# Side-chain swaps in a minibinder against a pepsin inhibitor-3-like protein

The target was the pepsin inhibitor-3-like repeated domain-containing protein from *Bursaphelenchus*.

Target sequence: MSTTYSYFFASTVVLAVVTAQYYNAGSMTGIGCVITGDKLFSHGNYIRDLKEDEVKDLNKYREELTVFQKAIGEAYAQADIYNGTAAVLPTLPPRPTIPSFCTGNETTLYVLGSCTVQNHKVYVSGKFARELNDDEKDKLYEFNKKLAENQAYVAEAENETNSTMTETPVAPPEVPTLDFCTEF

Starting binder sequence: MEELPIRFYIEYKDKLYLVDGTVVFYEETDESDIYVDYVLDENGNKLSEEETEKVMAEAIDILP

Here is the predicted structure of the unmutated complex.
């Protein structure tokens, strides 16, 4: 039965694709979005204080994550008791929604060789050096805009099969050079 | 255990790459793992797994 064969093949492919590439960062804490008290940090840099409603959202997320992690542990413990094999997968609860304040432009880090940039601030060796000026902010905006346009173009080409026979004309808009670190 | 997004650009061989993923922080050991969803070049193309390993090897060494 071709449906049964397709199921087995699709399951194998999905399992291989689901395993995202994994990288151990060791004991480096503060990577990514981190909240200490009511202060938002990203990549070790202070971003801003959370608003009161954002603190409530964070507390709700942490509670939901704790419940989720406990349910995961209990589900796998019960599977071990009943079968001791991986043939019976437990029913897992839904993963809680990540807080929106961790998915914005202010938390994105730009590692530009001799300096890093985040939230329009320039850091050298982990120490704040200066803010971007208005021209540099405009350049960063144009960089992000053109990169988003390039990403959208590629996503459409991947969904359109008739364009893969011809080399998609790769004439993306030139991205500006982010030369914020030349003085360091 | 916390799971929060990570997003950064990193310069590798004179080009910028966008890394999107998730950081998982393990309170028990104070360790973090980065799960990469994808890496994009300046043209918006996703890197292969081999290319991603090269970029991420650099990123792990130099992230602040």
């Amino acid at each position: 039965m071709s449906t049964t064969y397709s199921y087995f093949f699709a399951s194998t492919v999905v399992l291989a694709v689901v395993t995202a590439q994994y990288y151990n960062a060791g004991s480096m804490t503060g990577i990514g979005c981190v909240i200490t008290g009511d202060k938002l940090f990203s990549h070790g840099n202070y971003i801003r204080d959370l608003k009161e409603d954002e603190v409530k959202d964070l507390n709700k997320y942490r509670e939901e994550l704790t419940v989720f992690q406990k349910a995961i542990g209990e589900a796998y413990a019960q599977a071990d008791i009943y079968n001791g094999t991986a043939a019976v997968l437990p029913t897992l609860p839904p993963r809680p929604t990540i807080p929106s304040f961790c998915t914005g432009n202010e938390t994105t880090l730009y590692v530009l060789g001799s300096c890093t940039v985040q939230n329009h601030k320039v850091y050298v060796s982990g120490k704040f050096a200066r803010e971007l000026n208005d021209d540099e902010k405009d350049k960063l905006y144009e960089f992000n805009k053109k990169l988003a346009e390039n990403q959208a173009y590629v996503a459409e080409a991947e969904n359109e099969t008739n364009s893969t026979m011809t080399e998609t004309p790769v004439a993306p808009p030139e991205v500006p050079t982010l030369d914020f670190c030349t003085e360091f | 255990m916390e799971e929060l997004p990570i997003r950064f650009y990193i310069e590798y061989k004179d080009k910028l790459y966008l890394v999107d993923g998730t950081v998982v922080f393990y309170e028990e050991t104070d360790e973090s793992d980065i799960y990469v969803d994808y890496v994009l070049d300046e043209n918006g193309n996703k890197l292969s797994e081999e290319e991603t390993e090269k970029v991420m090897a650099e990123a792990i060494d130099i992230l602040p």

Nothing here rests on measurement; every structure and every outcome is a computed prediction.

## 1. Arg7Leu and Ile34Met

Arg7Leu in the binder's first strand and Ile34Met in its third made a far poorer predicted binder than the starting design, which remained the incumbent. Arg7 had only grazed target Thr107, Thr108 and Leu109, while Ile34 had paired its backbone with target Tyr23 and leaned on Ala25. The variant could not be placed reliably on the target, so there were no new contacts to show which swap did the damage.

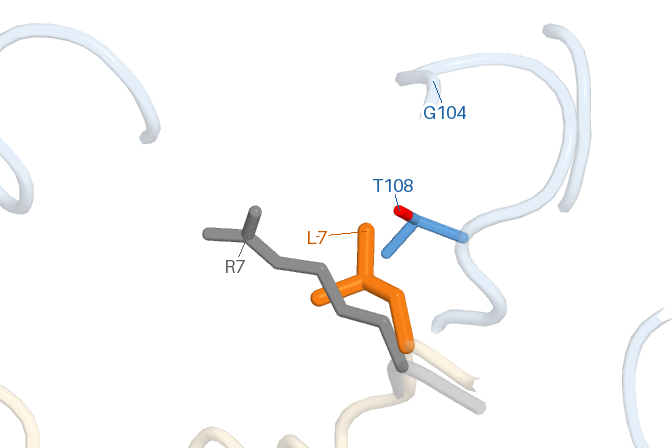
Arg7Leu near target Gly104 and Thr108, with the variant overlaid on the earlier pose, the old side chain gray, the new one orange and target residues blue. Throughout, dashed lines are the polar contacts of just the one model drawn; the text follows the consensus of the predictions, so the two can differ.

## 2. Phe8Val and Tyr9Arg

Phe8Val and Tyr9Arg, neighbors in the first strand, were strongly disfavored by the calculation. Phe8 had rested on target Leu109. Tyr9 had made backbone hydrogen bonds to target Leu109 and Val111 and lain against Thr108, Tyr110, Phe143 and Leu147. No dependable pose emerged for the variant. Putting a charge into that largely hydrophobic patch was a plausible cause, although losing the ring at position 8 may also have mattered.

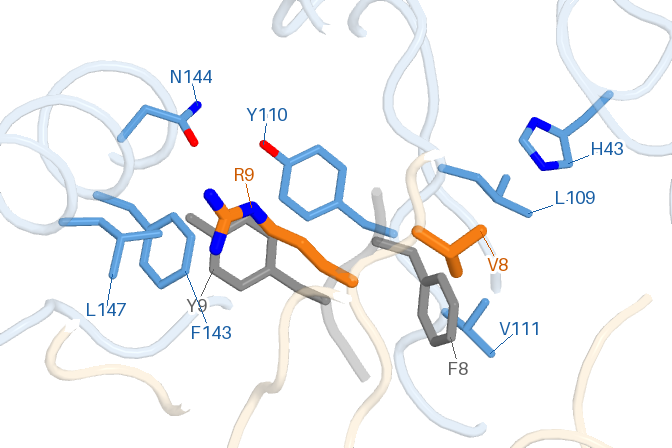
Tyr9Arg and Phe8Val among target Leu109, Tyr110, Val111, Phe143 and Leu147.

## 3. Arg7Lys and Asn43Val

With Arg7Lys and the loop swap Asn43Val, the variant was a poorer predicted binder. Lys7 kept arginine's glancing contacts and also brushed target His43 and Thr103, while Val43 sat against target Pro172 as asparagine had. Binder Ser32 even gained a hydrogen bond to the backbone of target Met28. The contacts did not explain the decline.

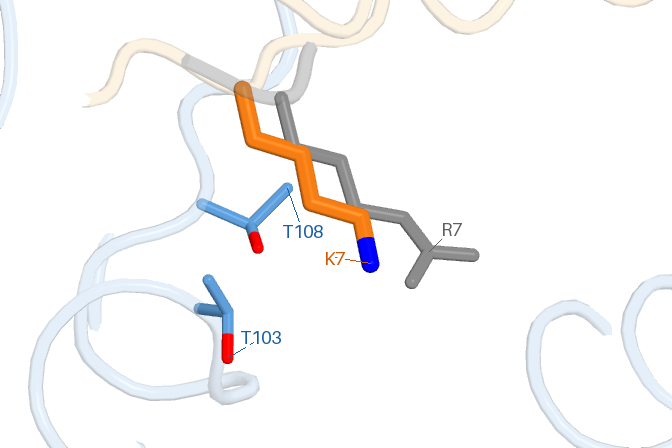
Arg7Lys beside target Thr103 and Thr108.

## 4. Ile6Thr and Ile34Thr

Ile6Thr and Ile34Thr, in the first and third strands, were disfavored by the calculation. Ile6 had nestled against target Ile31 and Gly32, whereas Thr6 only skimmed Gly32 and His43. Thr34 stayed on target Ala25, but its backbone pairing moved there from Tyr23. Binder Ser32 lost its pairing with target Ala25 and Gly26, and binder Tyr35 left target Tyr22, although binder Leu4 picked up target Tyr61. Threonine is beta-branched like isoleucine but smaller and more polar, so the lost hydrophobic surface may have helped hold the strands in register.

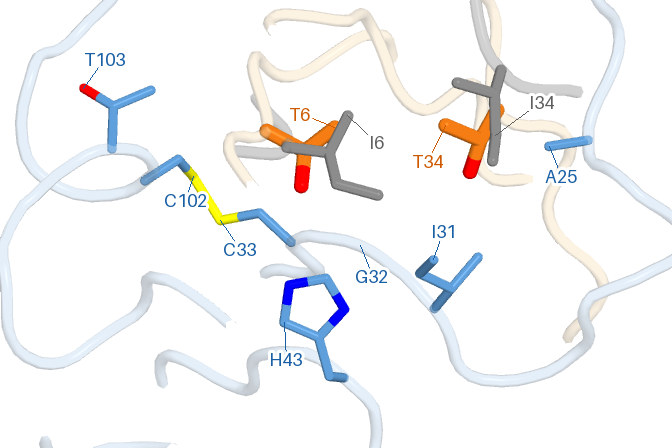
Ile34Thr and Ile6Thr near target Ala25, Ile31, Gly32 and His43, with the old binder overlaid on the new pose.

## 5. Glu49Asn and Glu53His

The helix swaps Glu49Asn and Glu53His left the prediction essentially unchanged, and the incumbent stayed. The glutamates had made only faint contact with target Gln21 and Tyr23, respectively. Asn49 now hydrogen-bonded to Gln21, and His53 both hydrogen-bonded to Tyr23 and lay against it. Polar groups give up water to form such bonds, which may be why the additions brought no net gain.

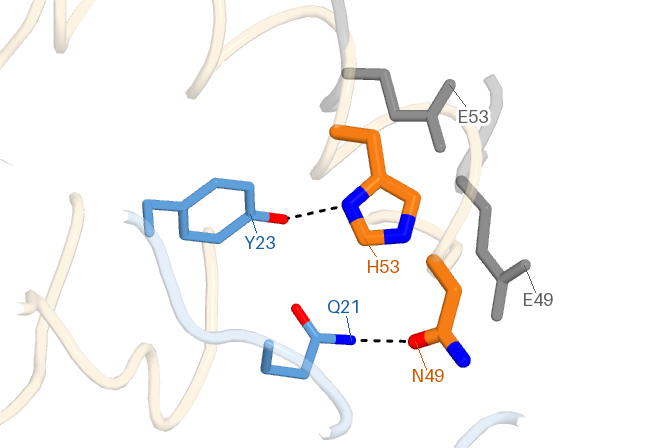
Glu49Asn and Glu53His opposite target Gln21 and Tyr23.

## 6. Val36Ile and Glu42Ala

Combining Val36Ile in the third strand with Glu42Ala in the following loop gave a much poorer predicted binder. Ile36 preserved valine's backbone pairing with target Gln21 and its contact with Tyr23. Glu42 had hydrogen-bonded through its backbone to target Asn150 and rested on Val175, but Ala42 merely grazed these and Leu147. Binder Glu11 gained contact with target Leu112. A loosened loop seemed the likeliest explanation, though the extra bulk at position 36 could not be excluded.

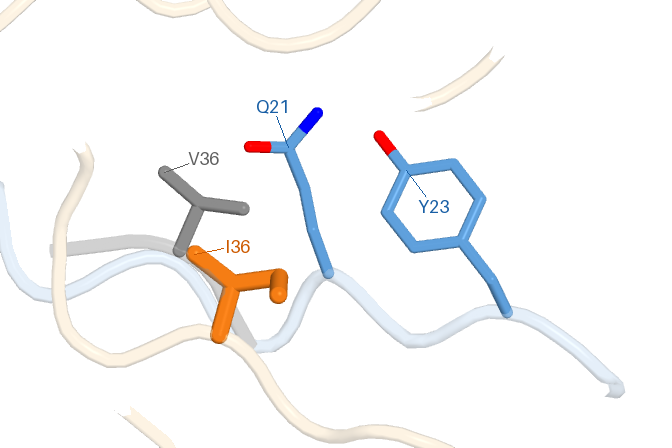
Val36Ile beside target Gln21 and Tyr23.

## 7. Glu31Lys and Glu42Lys

The charge reversals Glu31Lys, in the third strand, and Glu42Lys were disfavored by the calculation. Lys31 kept only a trace of glutamate's contact with target Gly26. Lys42 retained the backbone bond to target Asn150 but came off Val175. Elsewhere, binder Leu16 left target Leu112, and binder Asp33 lost its hydrogen bond to target Asn24. As in variant 6, weaker contact with Val175 accompanied a decline, hinting that the Glu42 side chain helped seat the loop.

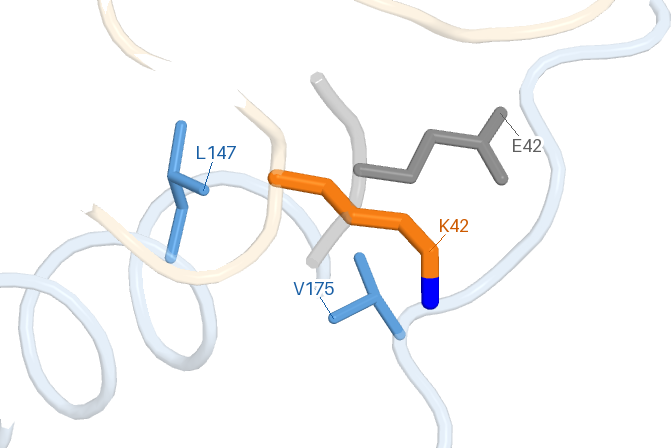
Glu42Lys near target Leu147 and Val175.

## 8. Glu49Ala and Met56Lys

Glu49Ala and Met56Lys, both in the helix, produced a far poorer predicted binder. Met56 had lain against target Tyr23 and Glu49 had brushed Gln21, but neither replacement held a consistent contact. The binder shifted, its Ser32 losing backbone pairing with target Ala25 and Gly26 and its Asp33 losing the bond to Asn24. Methionine's flexible, nonpolar chain suits an aromatic face, so a charge there may have unseated the helix and the third strand with it. The swaps were not tested separately.

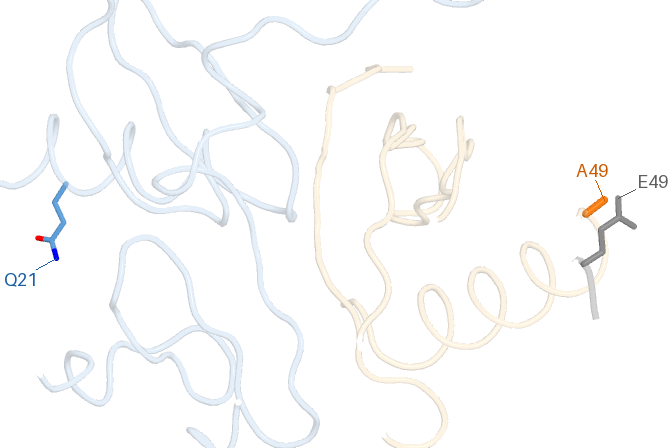
Glu49Ala beside target Gln21.

## 9. Arg7Leu and Ile34Leu

Arg7Leu, this time paired with Ile34Leu, was heavily disfavored by the calculation. No trustworthy pose remained to compare with Arg7's light contacts around target Thr108 or Ile34's hold on Tyr23 and Ala25. Sharing Arg7Leu with variant 1 made that swap a suspect. Both variants, however, also removed the beta-branch at position 34, a feature that generally stabilizes strands.

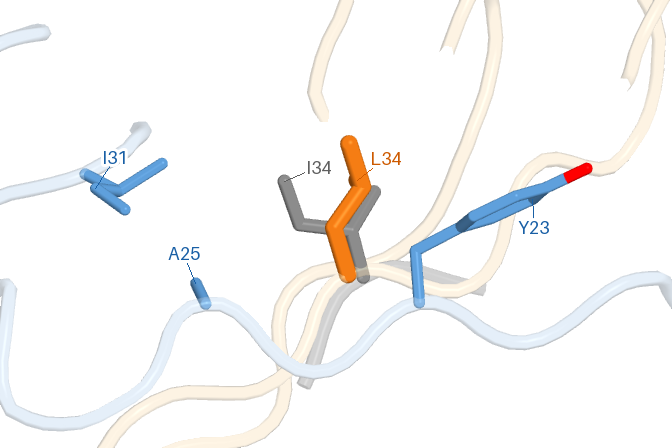
Ile34Leu near target Tyr23, Ala25 and Ile31, with the variant overlaid on the earlier pose.

## 10. Tyr9Val and Leu16Tyr

Tyr9Val in the first strand and Leu16Tyr in the second made a better predicted binder, which became the incumbent. Val9 kept the backbone bonds to target Leu109 and Val111 and the contacts with Tyr110 and Phe143, giving up Thr108 and Leu147. Tyr16 retained leucine's contacts with target Leu112, Phe143 and Leu178, reached Val175 and Thr177, and hydrogen-bonded to the Leu178 backbone. Binder Ser32 also gained a bond to the backbone of target Met28.

Position 9 evidently did not need a ring in this setting. Valine's strand preference, tyrosine's longer reach or their fit together could each have explained the gain.

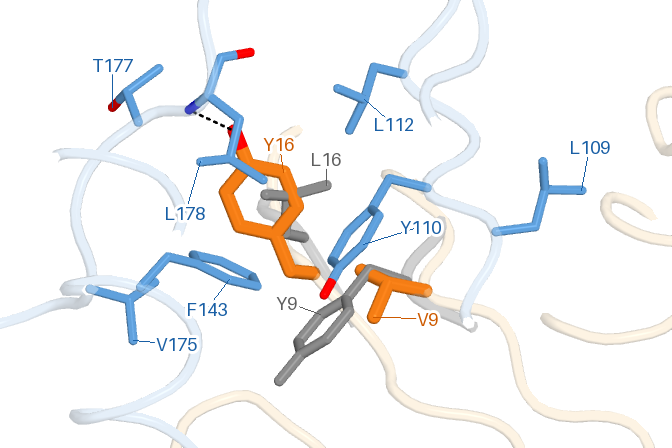
Tyr9Val and Leu16Tyr against target Tyr110, Leu112, Phe143, Val175, Thr177 and Leu178.

## 11. Glu11Ile and Tyr16Asp

Glu11Ile, in the first strand, and Tyr16Asp were strongly disfavored relative to the new incumbent. Glu11 had paired its backbone with target Val111, and Tyr16 had covered the patch around target Leu112, Phe143 and Leu178. The calculation found no convincing placement for the variant. A short, charged aspartate was probably a poor match for that nonpolar surface, although Ile11 may have contributed.

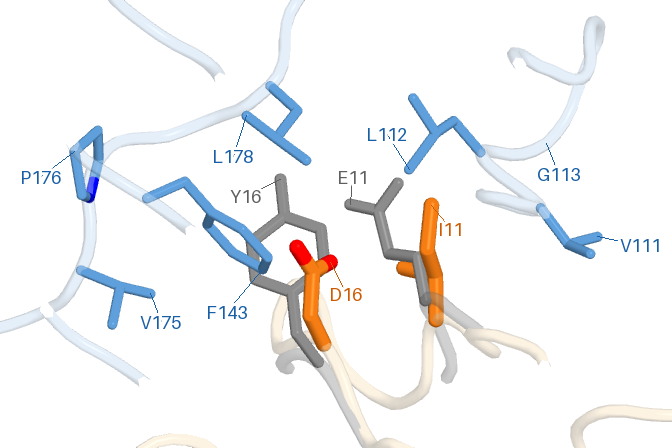
Tyr16Asp and Glu11Ile near target Val111, Leu112, Phe143 and Leu178, with the variant overlaid on the earlier pose.

## 12. Tyr16Phe and Ile34Glu

The variant carrying Tyr16Phe and Ile34Glu was a poorer predicted binder. Phe16 still met target Phe143, Val175 and Leu178, but lost Leu112, Thr177 and, lacking a hydroxyl, the hydrogen bond. Glu34 made no lasting contact where isoleucine had engaged target Tyr23 and Ala25. The pose moved: binder Ser32 lost its pairing with target Ala25 and Gly26, and binder Leu4 left target Val34, while binder Glu11 gained target Leu112. The disturbed third strand pointed toward Glu34, without clearing Phe16.

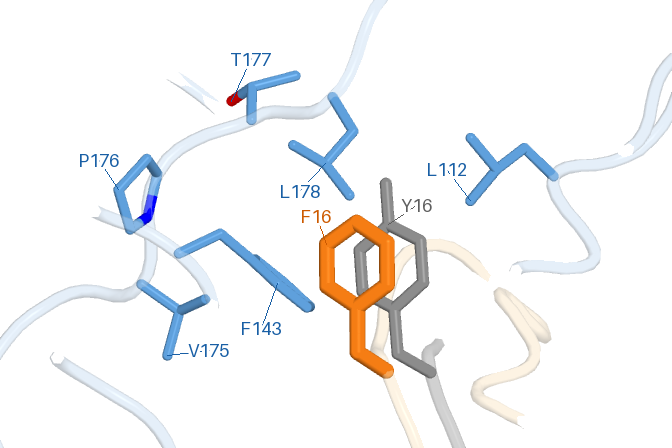
Tyr16Phe among target Leu112, Phe143, Val175, Thr177 and Leu178.

## 13. Leu4His and Pro5Phe

Leu4His and Pro5Phe, early in the first strand, were favored by the calculation and carried forward. His4 lay against target Val34 as leucine had. Phe5 kept proline's backbone bond to target Cys33 and its contacts with Ile98 and Cys102, trading side-chain contact with Cys33 for Ile35, Leu58, Tyr61 and Pro99. Binder Glu3 gained backbone pairing and contact with target Ile35, plus a salt bridge to Arg62. The ring appeared to fill a hydrophobic pocket, but the gain could equally have come from His4 or the reseated Glu3.

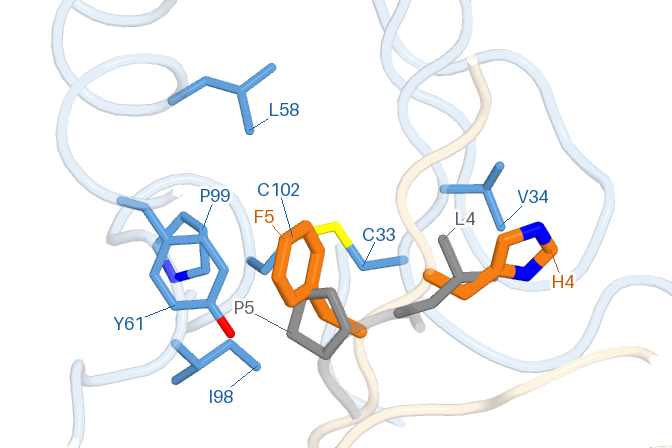
Pro5Phe and Leu4His with target Cys33, Val34, Leu58, Tyr61, Ile98, Pro99 and Cys102.

## 14. Phe5Pro and Asp20Gln

The reversion Phe5Pro, together with Asp20Gln in the second strand, gave a better predicted binder still, and it took over as incumbent. Pro5 kept the backbone bond to target Cys33 and sat against Cys33, Tyr61, Ile98 and Cys102. Gln20 touched target Ile98 as aspartate had. Binder Glu3 exchanged target Ile35 and Arg62 for contact with Leu65, a hydrogen bond to Gln69 and a salt bridge to Arg95.

The wider reach of Phe5 was therefore dispensable here. A neutral amide may have suited the nonpolar Ile98 better than a carboxylate, but that swap was never made alone.

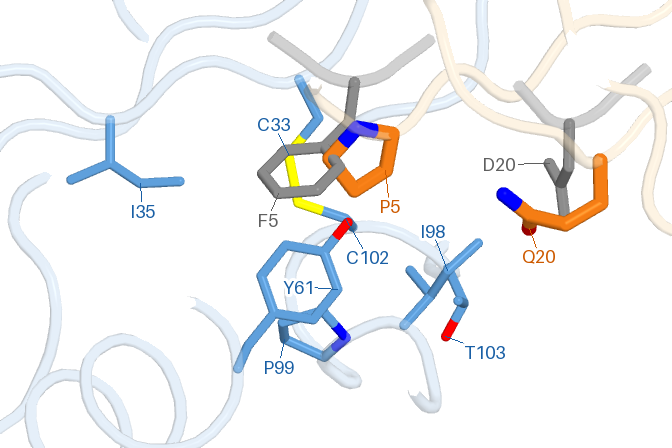
Phe5Pro and Asp20Gln near target Cys33, Tyr61, Ile98 and Cys102.

## 15. Met1Lys and Glu11Lys

Met1Lys at the binder's N-terminus and Glu11Lys made no appreciable difference to the prediction and were not kept. Met1 had rested on target Gln69, which Lys1 only brushed. Position 11 lightly touched target Val111 with either charge, and binder Tyr16 lost contact with target Thr177. These contacts seemed peripheral.

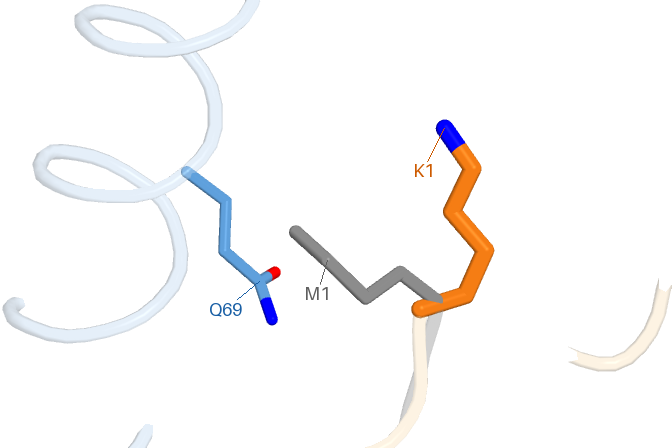
Met1Lys beside target Gln69.

## 16. Tyr16Leu and Glu49Lys

Tyr16Leu and the helix swap Glu49Lys were neither favored nor disfavored, so the incumbent stood. Leu16 held target Phe143 and Leu178 but lost Thr177 and the hydrogen bond to the Leu178 backbone. Lys49 gave up glutamate's contact with target Ala20. Binder Leu18 gained target Leu147, while binder Glu42 lost its bond to target Asn150. Neither hydrogen bond appeared essential, which cautioned against crediting Tyr16 alone for variant 10.

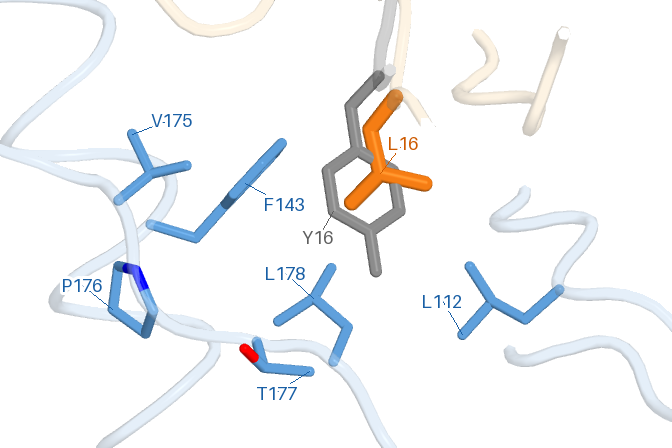
Tyr16Leu among target Leu112, Phe143, Val175, Thr177 and Leu178.

## The final design

Variant 14 was the best overall and a far better predicted binder than the starting design, with a confidently modelled interface. It carried Leu4His, Tyr9Val, Leu16Tyr and Asp20Gln.

Final binder sequence: MEEHPIRFVIEYKDKYYLVQGTVVFYEETDESDIYVDYVLDENGNKLSEEETEKVMAEAIDILP

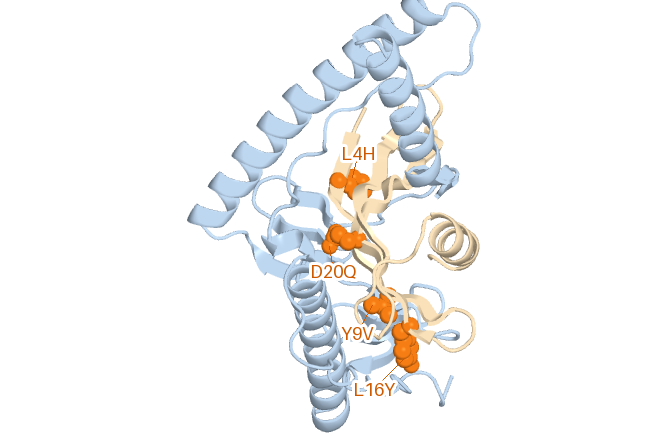
The whole final complex, with the target pale blue, the binder pale orange and side chains that differ from the start as orange spheres.

## What this target wanted from a binder

The predictions favored backbone pairing along the binder's first strand, with target Cys33, Leu109 and Val111, and along its third, with the target stretch from Gln21 to Gly26. Nonpolar side chains accompanied that pairing: binder Ile6 on target Ile31, Phe8 on Leu109, Ile34 on Ala25, and Val36 and Met56 on Tyr23. Around target Phe143, the favored arrangement was valine at binder position 9 with tyrosine or leucine at 16. Near target Val34 and Ile98, it was binder His4, Pro5 and a neutral Gln20.

Among charged residues, the best model kept binder Glu3 bridged to target Arg95, Arg7 hydrogen-bonded to Thr103 and Thr108, and Glu42 against Val175. Binder positions 1, 11, 49 and 53 tolerated some polar replacements.

The calculation disfavored variants that put charge at binder positions 9, 16, 34 or 56, and every variant that replaced Arg7, Ile34 or Glu42. Because swaps always came in pairs, these positional preferences remained inferences. Extra hydrogen bonds did not reliably help, whereas every variant that lost the Ser32 backbone pairing was a poorer predicted binder.